# Designing an antibody Fv against a helix-turn-helix protein

Target: MTKLIELTKRVQLDNDLDSLETILHLFEPKMKQSLLQTNYQEREDLLQELQIKTIDIIRNYDWTKGYTFWEYTEKIQSEFYSTYQEAN

Starting Fv: VH: EVQLQQSGPELEKPGASVKISCKASGYLDNADYMNWVKQSNGKSLEWIGNIDAGDDETSYNQKFKGRATLTVDKSSSTAYMQLKSLTSEDSAVYYCARENDLDPDRDYWGQGTTLTVSS VL: DIQMTQSPASLSASVGETVTITCRASKNIENYLAWYQQKQGKSPQLLVYNAIRLAEGVPSRFSGSGSGTQFSLKINSLQPEDFGSYYCQHFGWETYTFGGGTKLEIK

Predicted starting complex, target first:
């Protein structure tokens, strides 16, 4: 729980690219799982789109609004479903 | 389907050590944590600590720090809790509980391991 | 050092009644609270996470509420399978803490 939030703060406050890469690796299995129902030839492009959307959420998440760790992870993963729906 | 299978009951003498295993079905990923929980008299739940399956980082309840040791073997998907310098107050049921930072709407608990410490 | 005070310690109710269990934190814990159910002879199971969110597969007659220091679990229209023990748990940054538990018994 604390690992994801701490990494996010390092990305937002210190522009720590290693922390950003670590967050993306935590989500990579979920990204790939969300794409299992898509055409194999399109999976690489959609994975890149998911990564871009995930990075945007990570950089812009406003934890000062009283959002919790769980709301943050839900927001990121909901983009995996939305991206799949747009592609199909 | 059994998600976490714990080792069987333990009977030990005061001063001894015990090591309880918890085997996960499937793969432990970098977002997985294995928690250990003590239940005394079928009522009180106490969090012992957890271990991050991704980097082996541990956190402990201060009551158990120095006596409990948490480890994980990712190749076998098995977590371990070692408890040393046993007393009769350590007699309890011990659970492992798996959580994943990316799946907060579910967790998995082992069946429990009964530890009896008697002279 | 977060303390979780859960009340009541025991509660008797009939099938069809509505009950409320409360949990108080010694400090502001925002929404970092979960509720667990433990049926007799079984392992605990997650009911509520993030103070208000139902875990996977939990019936809608369960609801969590509260934030900060005061939290409640409400069970509408009790069913026979709802009797057992209930625990709140704080999910801290370094440590987790359980409440003392509530035993819900059939009247």

The target is a helix-turn-helix conjugative transposon-like domain-containing protein from Oceanobacillus, possibly just one domain of it. The site combines its N-terminus (Met1 to Ile5), a helical patch around Phe27 and Lys30, and the stretch from Trp63 to Gln77. All structures and binding effects described here are computed, not measured.

Binder residues are marked HC (heavy chain) or LC (light chain) and numbered sequentially along each chain; unmarked residues are the target's. Each candidate is made from, and compared with, the best design so far, called the parent.

## CDR-H3 and the surrounding loops

What happens when HC D101R, in CDR-H3, is paired with the framework edit LC Y49R?

Prediction: The candidate is predicted to bind worse and has no reliable pose. In the parent, HC Asp101 hydrogen-bonds to the Met1 backbone and lies against Phe69, while LC Tyr49 rests on Trp70. Long, positive arginines may suit neither place, though the pair cannot show which matters more.

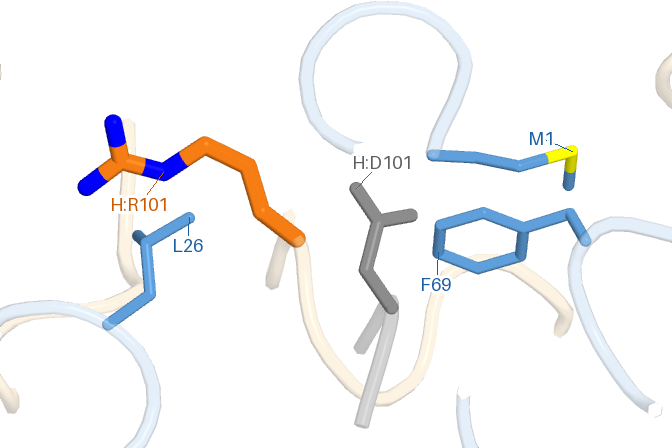
HC D101R beside Met1, Leu26 and Phe69, with the old side chain gray, the new one orange and target residues blue. In every panel, a dashed line is a polar contact in that particular model; some don't hold up in repeat predictions, and the text doesn't count them.

How do HC N30D in CDR-H1 and LC I52F in CDR-L2 fare?

Prediction: Predicted affinity rises, and this candidate becomes the parent. HC Asn30 only grazes Lys3 and Leu26, whereas aspartate hydrogen-bonds to His25. LC Ile52 has no lasting contact, and phenylalanine just reaches Glu71. The new hydrogen bond is a plausible cause, but neither edit is tested alone.

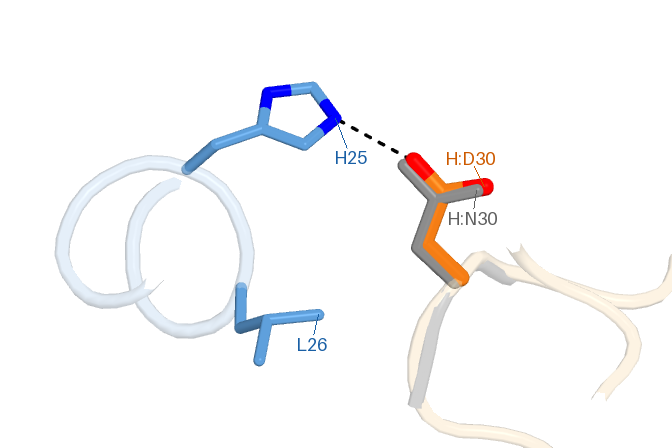
HC N30D with His25 and Leu26.

What follows from HC D52T in CDR-H2 together with HC D101P?

Prediction: The Fv is predicted to bind far worse, with no dependable pose. Threonine lacks the charge for HC Asp52's salt bridge to Lys3. Proline removes the HC Asp101 carboxylate near Met1 and may also constrain the loop.

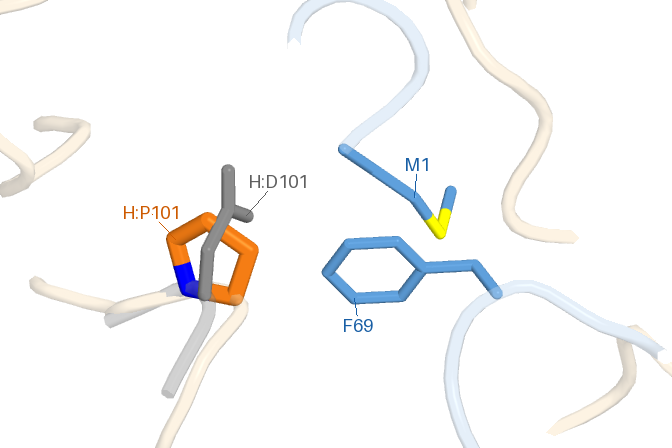
HC D101P, laid onto the parent's pose, with Met1 and Phe69.

What about HC D101G with LC F91Y in CDR-L3?

Prediction: Predicted affinity falls sharply, and the placement is uncertain. Glycine leaves no side chain to meet Met1 or Phe69. LC Phe91 nestles against Met1 and Trp70, where an added hydroxyl might lack room or a partner.

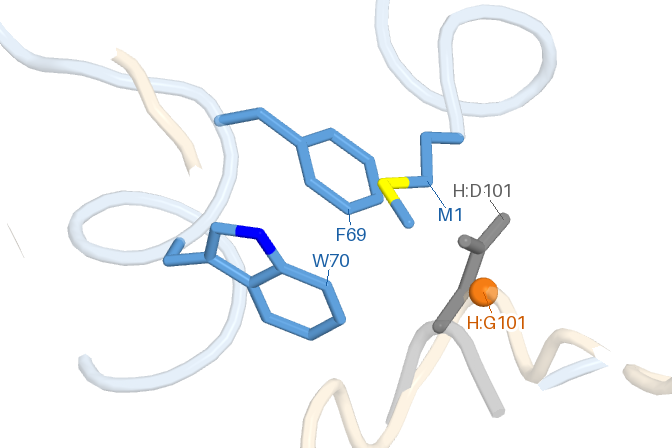
HC D101G with Met1, Phe69 and Trp70.

What does LC Y32K, in CDR-L1, do alone?

Prediction: This candidate is predicted to bind much worse and finds no convincing pose. LC Tyr32 touches Met1, Thr68, Phe69 and Trp70, and hydrogen-bonds to the Phe69 backbone. Flexible, charged lysine probably cannot replace a flat ring that both packs and positions a hydroxyl.

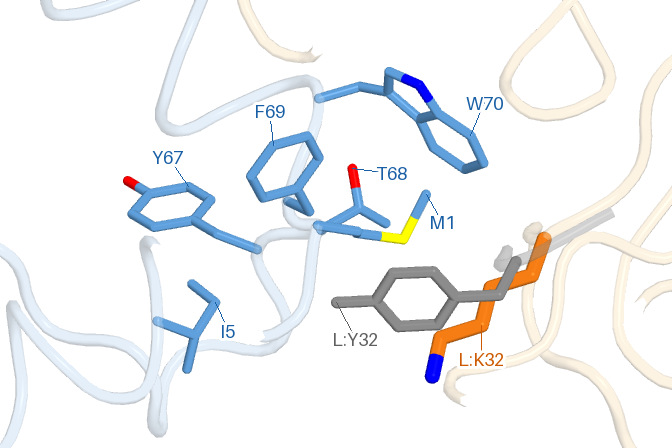
LC Y32K with Met1, Thr68, Phe69 and Trp70.

How does HC L102I, in CDR-H3, perform alongside LC F91Y?

Prediction: Predicted affinity drops steeply, leaving no trustworthy pose. HC Leu102 leans on Phe27 and Lys30, and its backbone hydrogen-bonds to Gln77. Isoleucine branches nearer the backbone and could spoil that fit. However, LC F91Y appears in two unfavorable pairs and could account for the loss itself.

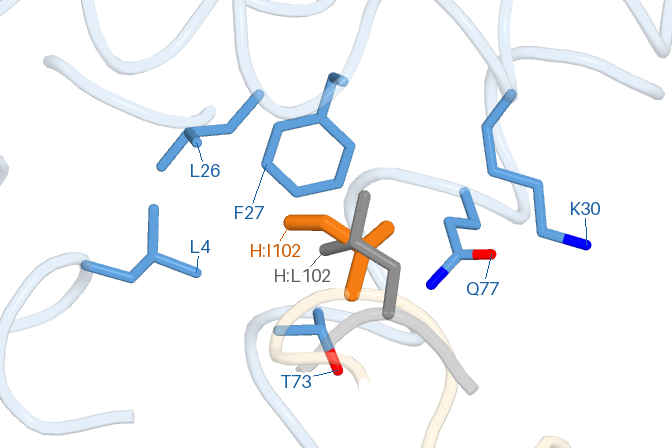
HC L102I with Phe27, Lys30 and Gln77.

## The target's N-terminus

What comes of HC L28F in CDR-H1 and LC W93V in CDR-L3?

Prediction: The candidate is predicted to bind better, so both edits carry forward. HC position 28 makes no steady contact with either side chain. In the parent, LC Trp93 packs against Thr2; valine instead shows a backbone hydrogen bond to it, as tryptophan does in the starting design. A smaller side chain may let the backbone settle, although the credit cannot be divided.

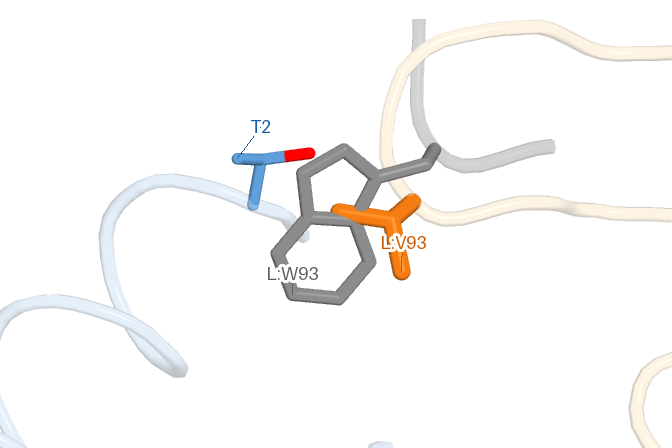
LC W93V with Thr2.

What if HC Y33E in CDR-H1 accompanies LC Y96Q in CDR-L3?

Prediction: Predicted affinity falls a long way, and no clear pose emerges. HC Tyr33 hydrogen-bonds to the Met1 backbone, and LC Tyr96 brushes the same residue. Replacing both rings with flexible polar side chains may dismantle the seat for the target's N-terminus.

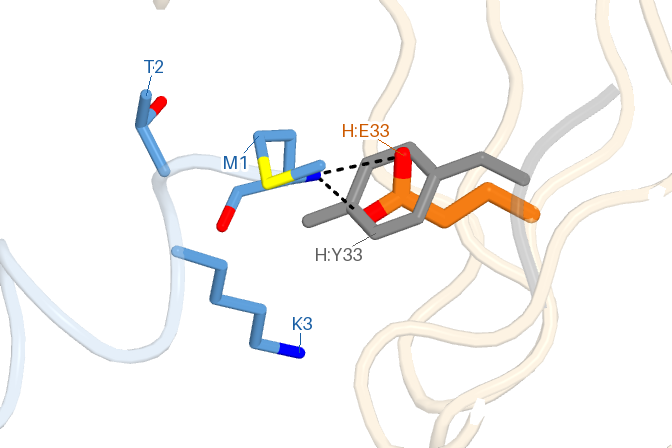
HC Y33E with Met1, Thr2 and Lys3.

## Around Lys3 and Trp70

How does HC D52E combine with HC P104M in CDR-H3?

Prediction: The combination is predicted to bind far worse. HC Glu52 keeps the negative charge but merely packs against Lys3, losing the salt bridge. HC Met104 reaches Phe69 as well as proline's partner Trp70, and HC Asp30 gains packing on His25. Yet LC Tyr32 loses its Met1 contact and its hydrogen bond to Phe69, and LC Asn50 loses its bond to Thr68. The longer side chains may displace the target.

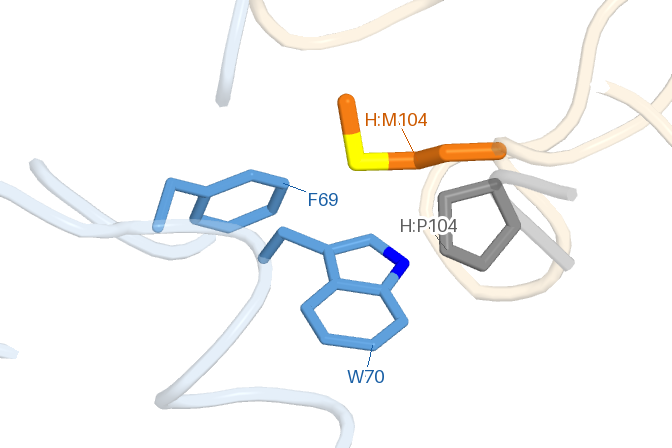
HC P104M with Phe69 and Trp70.

What does LC Y49R do by itself?

Prediction: Predicted affinity falls heavily, with no reliable pose. The loss belongs to this edit alone, suggesting that Trp70 needs the aromatic face of LC Tyr49, even though it is a framework residue.

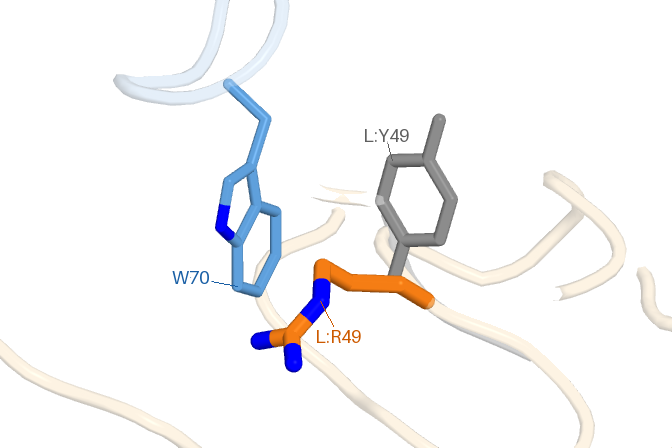
LC Y49R, laid onto the parent's pose, with Trp70.

What results from HC D52E plus LC Y32E?

Prediction: The Fv is predicted to bind much worse. HC Glu52 hardly reaches Lys3, again without a salt bridge. LC Glu32 only skims Thr68 and Trp70, giving up tyrosine's broad packing and hydrogen bond. A carboxylate seems poorly matched to this largely nonpolar patch.

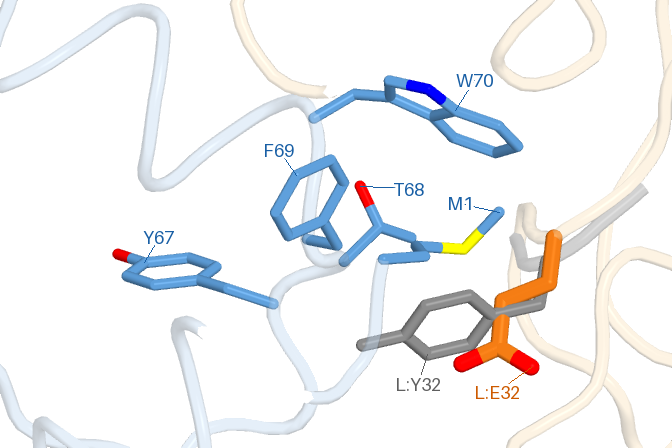
LC Y32E with Met1, Thr68, Phe69 and Trp70.

How does the single edit HC D101Y fare?

Prediction: A large fall in affinity is predicted. Tyrosine still lies against Phe69, but the hydrogen bond to Met1 disappears, as does the bridge from HC Asp52 to Lys3. Aspartate may therefore hold the N-terminus in place for neighboring contacts, which would also fit the arginine, proline and glycine candidates.

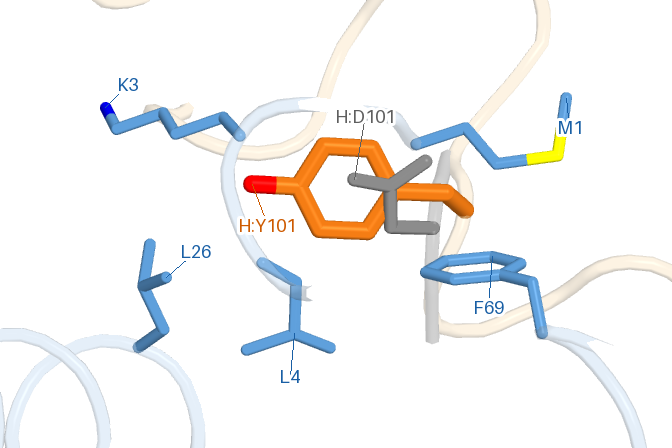
HC D101Y with Met1, Lys3 and Phe69.

What happens with LC Y32L and the CDR-L3 edit LC E94L?

Prediction: This candidate is predicted to bind far worse. Of tyrosine's partners, LC Leu32 retains only Thr68, and it cannot offer a side-chain hydrogen bond. LC Leu94 loses glutamate's faint touch on Thr2. The greater contact loss is at LC position 32, suggesting that hydrophobicity alone is insufficient there.

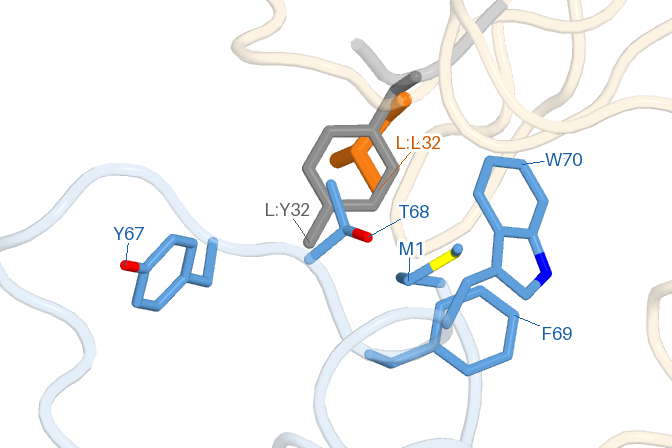
LC Y32L with Met1, Thr68, Phe69 and Trp70.

What is the effect of LC Y32T with LC F91W?

Prediction: Predicted affinity declines sharply. LC Thr32 has a hydroxyl but appears too short, making no steady contact. LC Trp91 keeps phenylalanine's contact with Met1 and loses Trp70, so the bigger ring does not compensate.

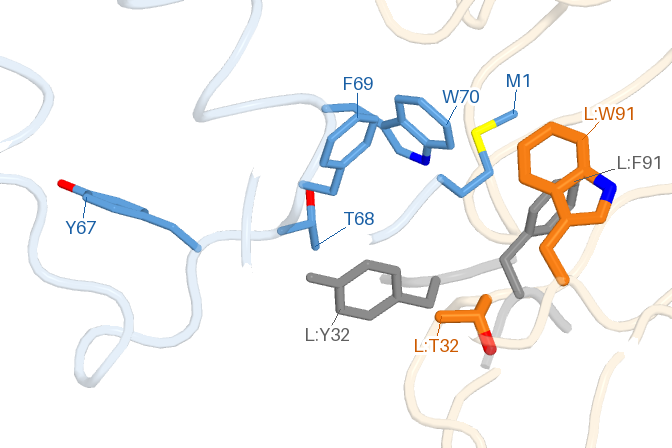
LC Y32T and LC F91W with Met1, Thr68, Phe69 and Trp70.

## The helix carrying Glu74

How do HC D52N and the CDR-L2 edit LC R53Y fare together?

Prediction: The pair is predicted to bind worse. Two salt bridges go: HC Asn52 only grazes Lys3, and LC Tyr53 brushes Glu71 where arginine pairs with Glu74. LC Tyr32 also leaves Trp70. Neutral side chains seem inadequate here, though the two costs are not separated.

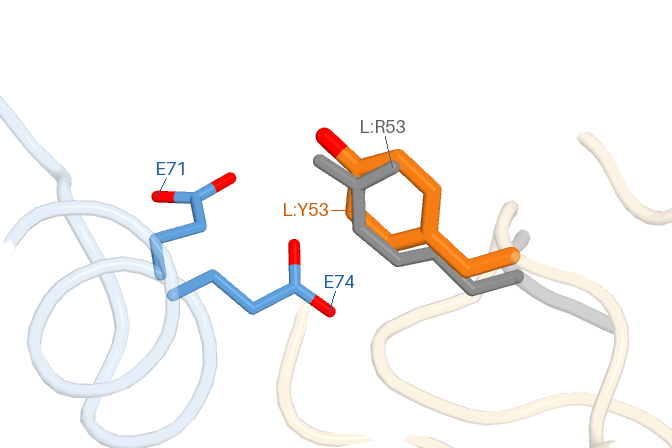
LC R53Y with Glu71 and Glu74.

What does HC P104V do alone?

Prediction: Predicted affinity rises, and the edit is kept. Valine preserves proline's contact with Trp70 and adds Thr73 and Glu74. The HC Asp101 backbone gains a hydrogen bond to Thr73, and LC Tyr49 now packs against and hydrogen-bonds to Glu74. LC Tyr32 gives up packing on Phe69 and Trp70 but keeps its hydrogen bond. Compact valine may fit the helix better than proline or the longer methionine, which was tried only in a pair.

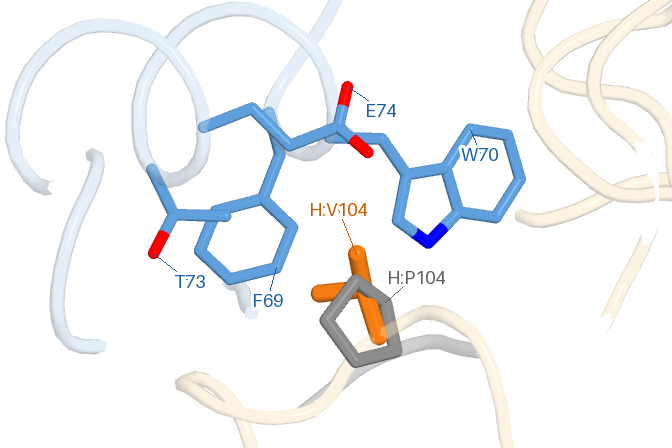
HC P104V with Trp70, Thr73 and Glu74.

## What this target wants from a binder

The best design carries HC L28F, N30D and P104V with LC I52F and W93V. It is predicted to bind far better than the starting Fv, with moderate confidence in the modelled interface.

Final Fv: VH: EVQLQQSGPELEKPGASVKISCKASGYFDDADYMNWVKQSNGKSLEWIGNIDAGDDETSYNQKFKGRATLTVDKSSSTAYMQLKSLTSEDSAVYYCARENDLDVDRDYWGQGTTLTVSS VL: DIQMTQSPASLSASVGETVTITCRASKNIENYLAWYQQKQGKSPQLLVYNAFRLAEGVPSRFSGSGSGTQFSLKINSLQPEDFGSYYCQHFGVETYTFGGGTKLEIK

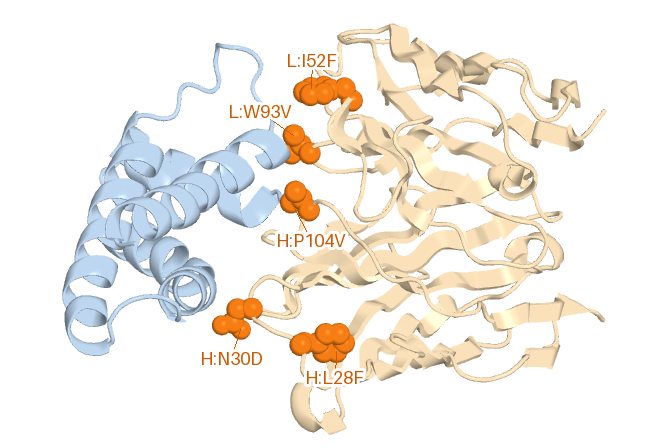
The whole final complex, with the target pale blue, the binder pale orange and side chains that differ from the start as orange spheres.

The predictions favor short acidic side chains at the N-terminus: HC Asp101 at Met1, and HC Asp52 alongside HC Asp55 at Lys3. Around Met1, Thr68 and Trp70 they favor the aromatic set of LC Tyr32, Tyr49 and Phe91. Compact hydrophobic residues suit the helices, with HC Leu102 against Phe27 and HC Val104 against Trp70, Thr73 and Glu74. LC Asn50 bonds to Thr68, while HC Asp103 and LC Arg53 supply opposite charges to Lys30 and Glu74.

The clearest things to avoid, each shown by a single edit, are lysine at LC 32, arginine at LC 49 and tyrosine at HC 101. Paired edits also argue against lengthening or neutralizing HC Asp52, enlarging LC Phe91, or removing both HC Tyr33 and LC Tyr96. Predicted gains come from changes at the rim and a better fit at HC 104, with the core side chains left in place.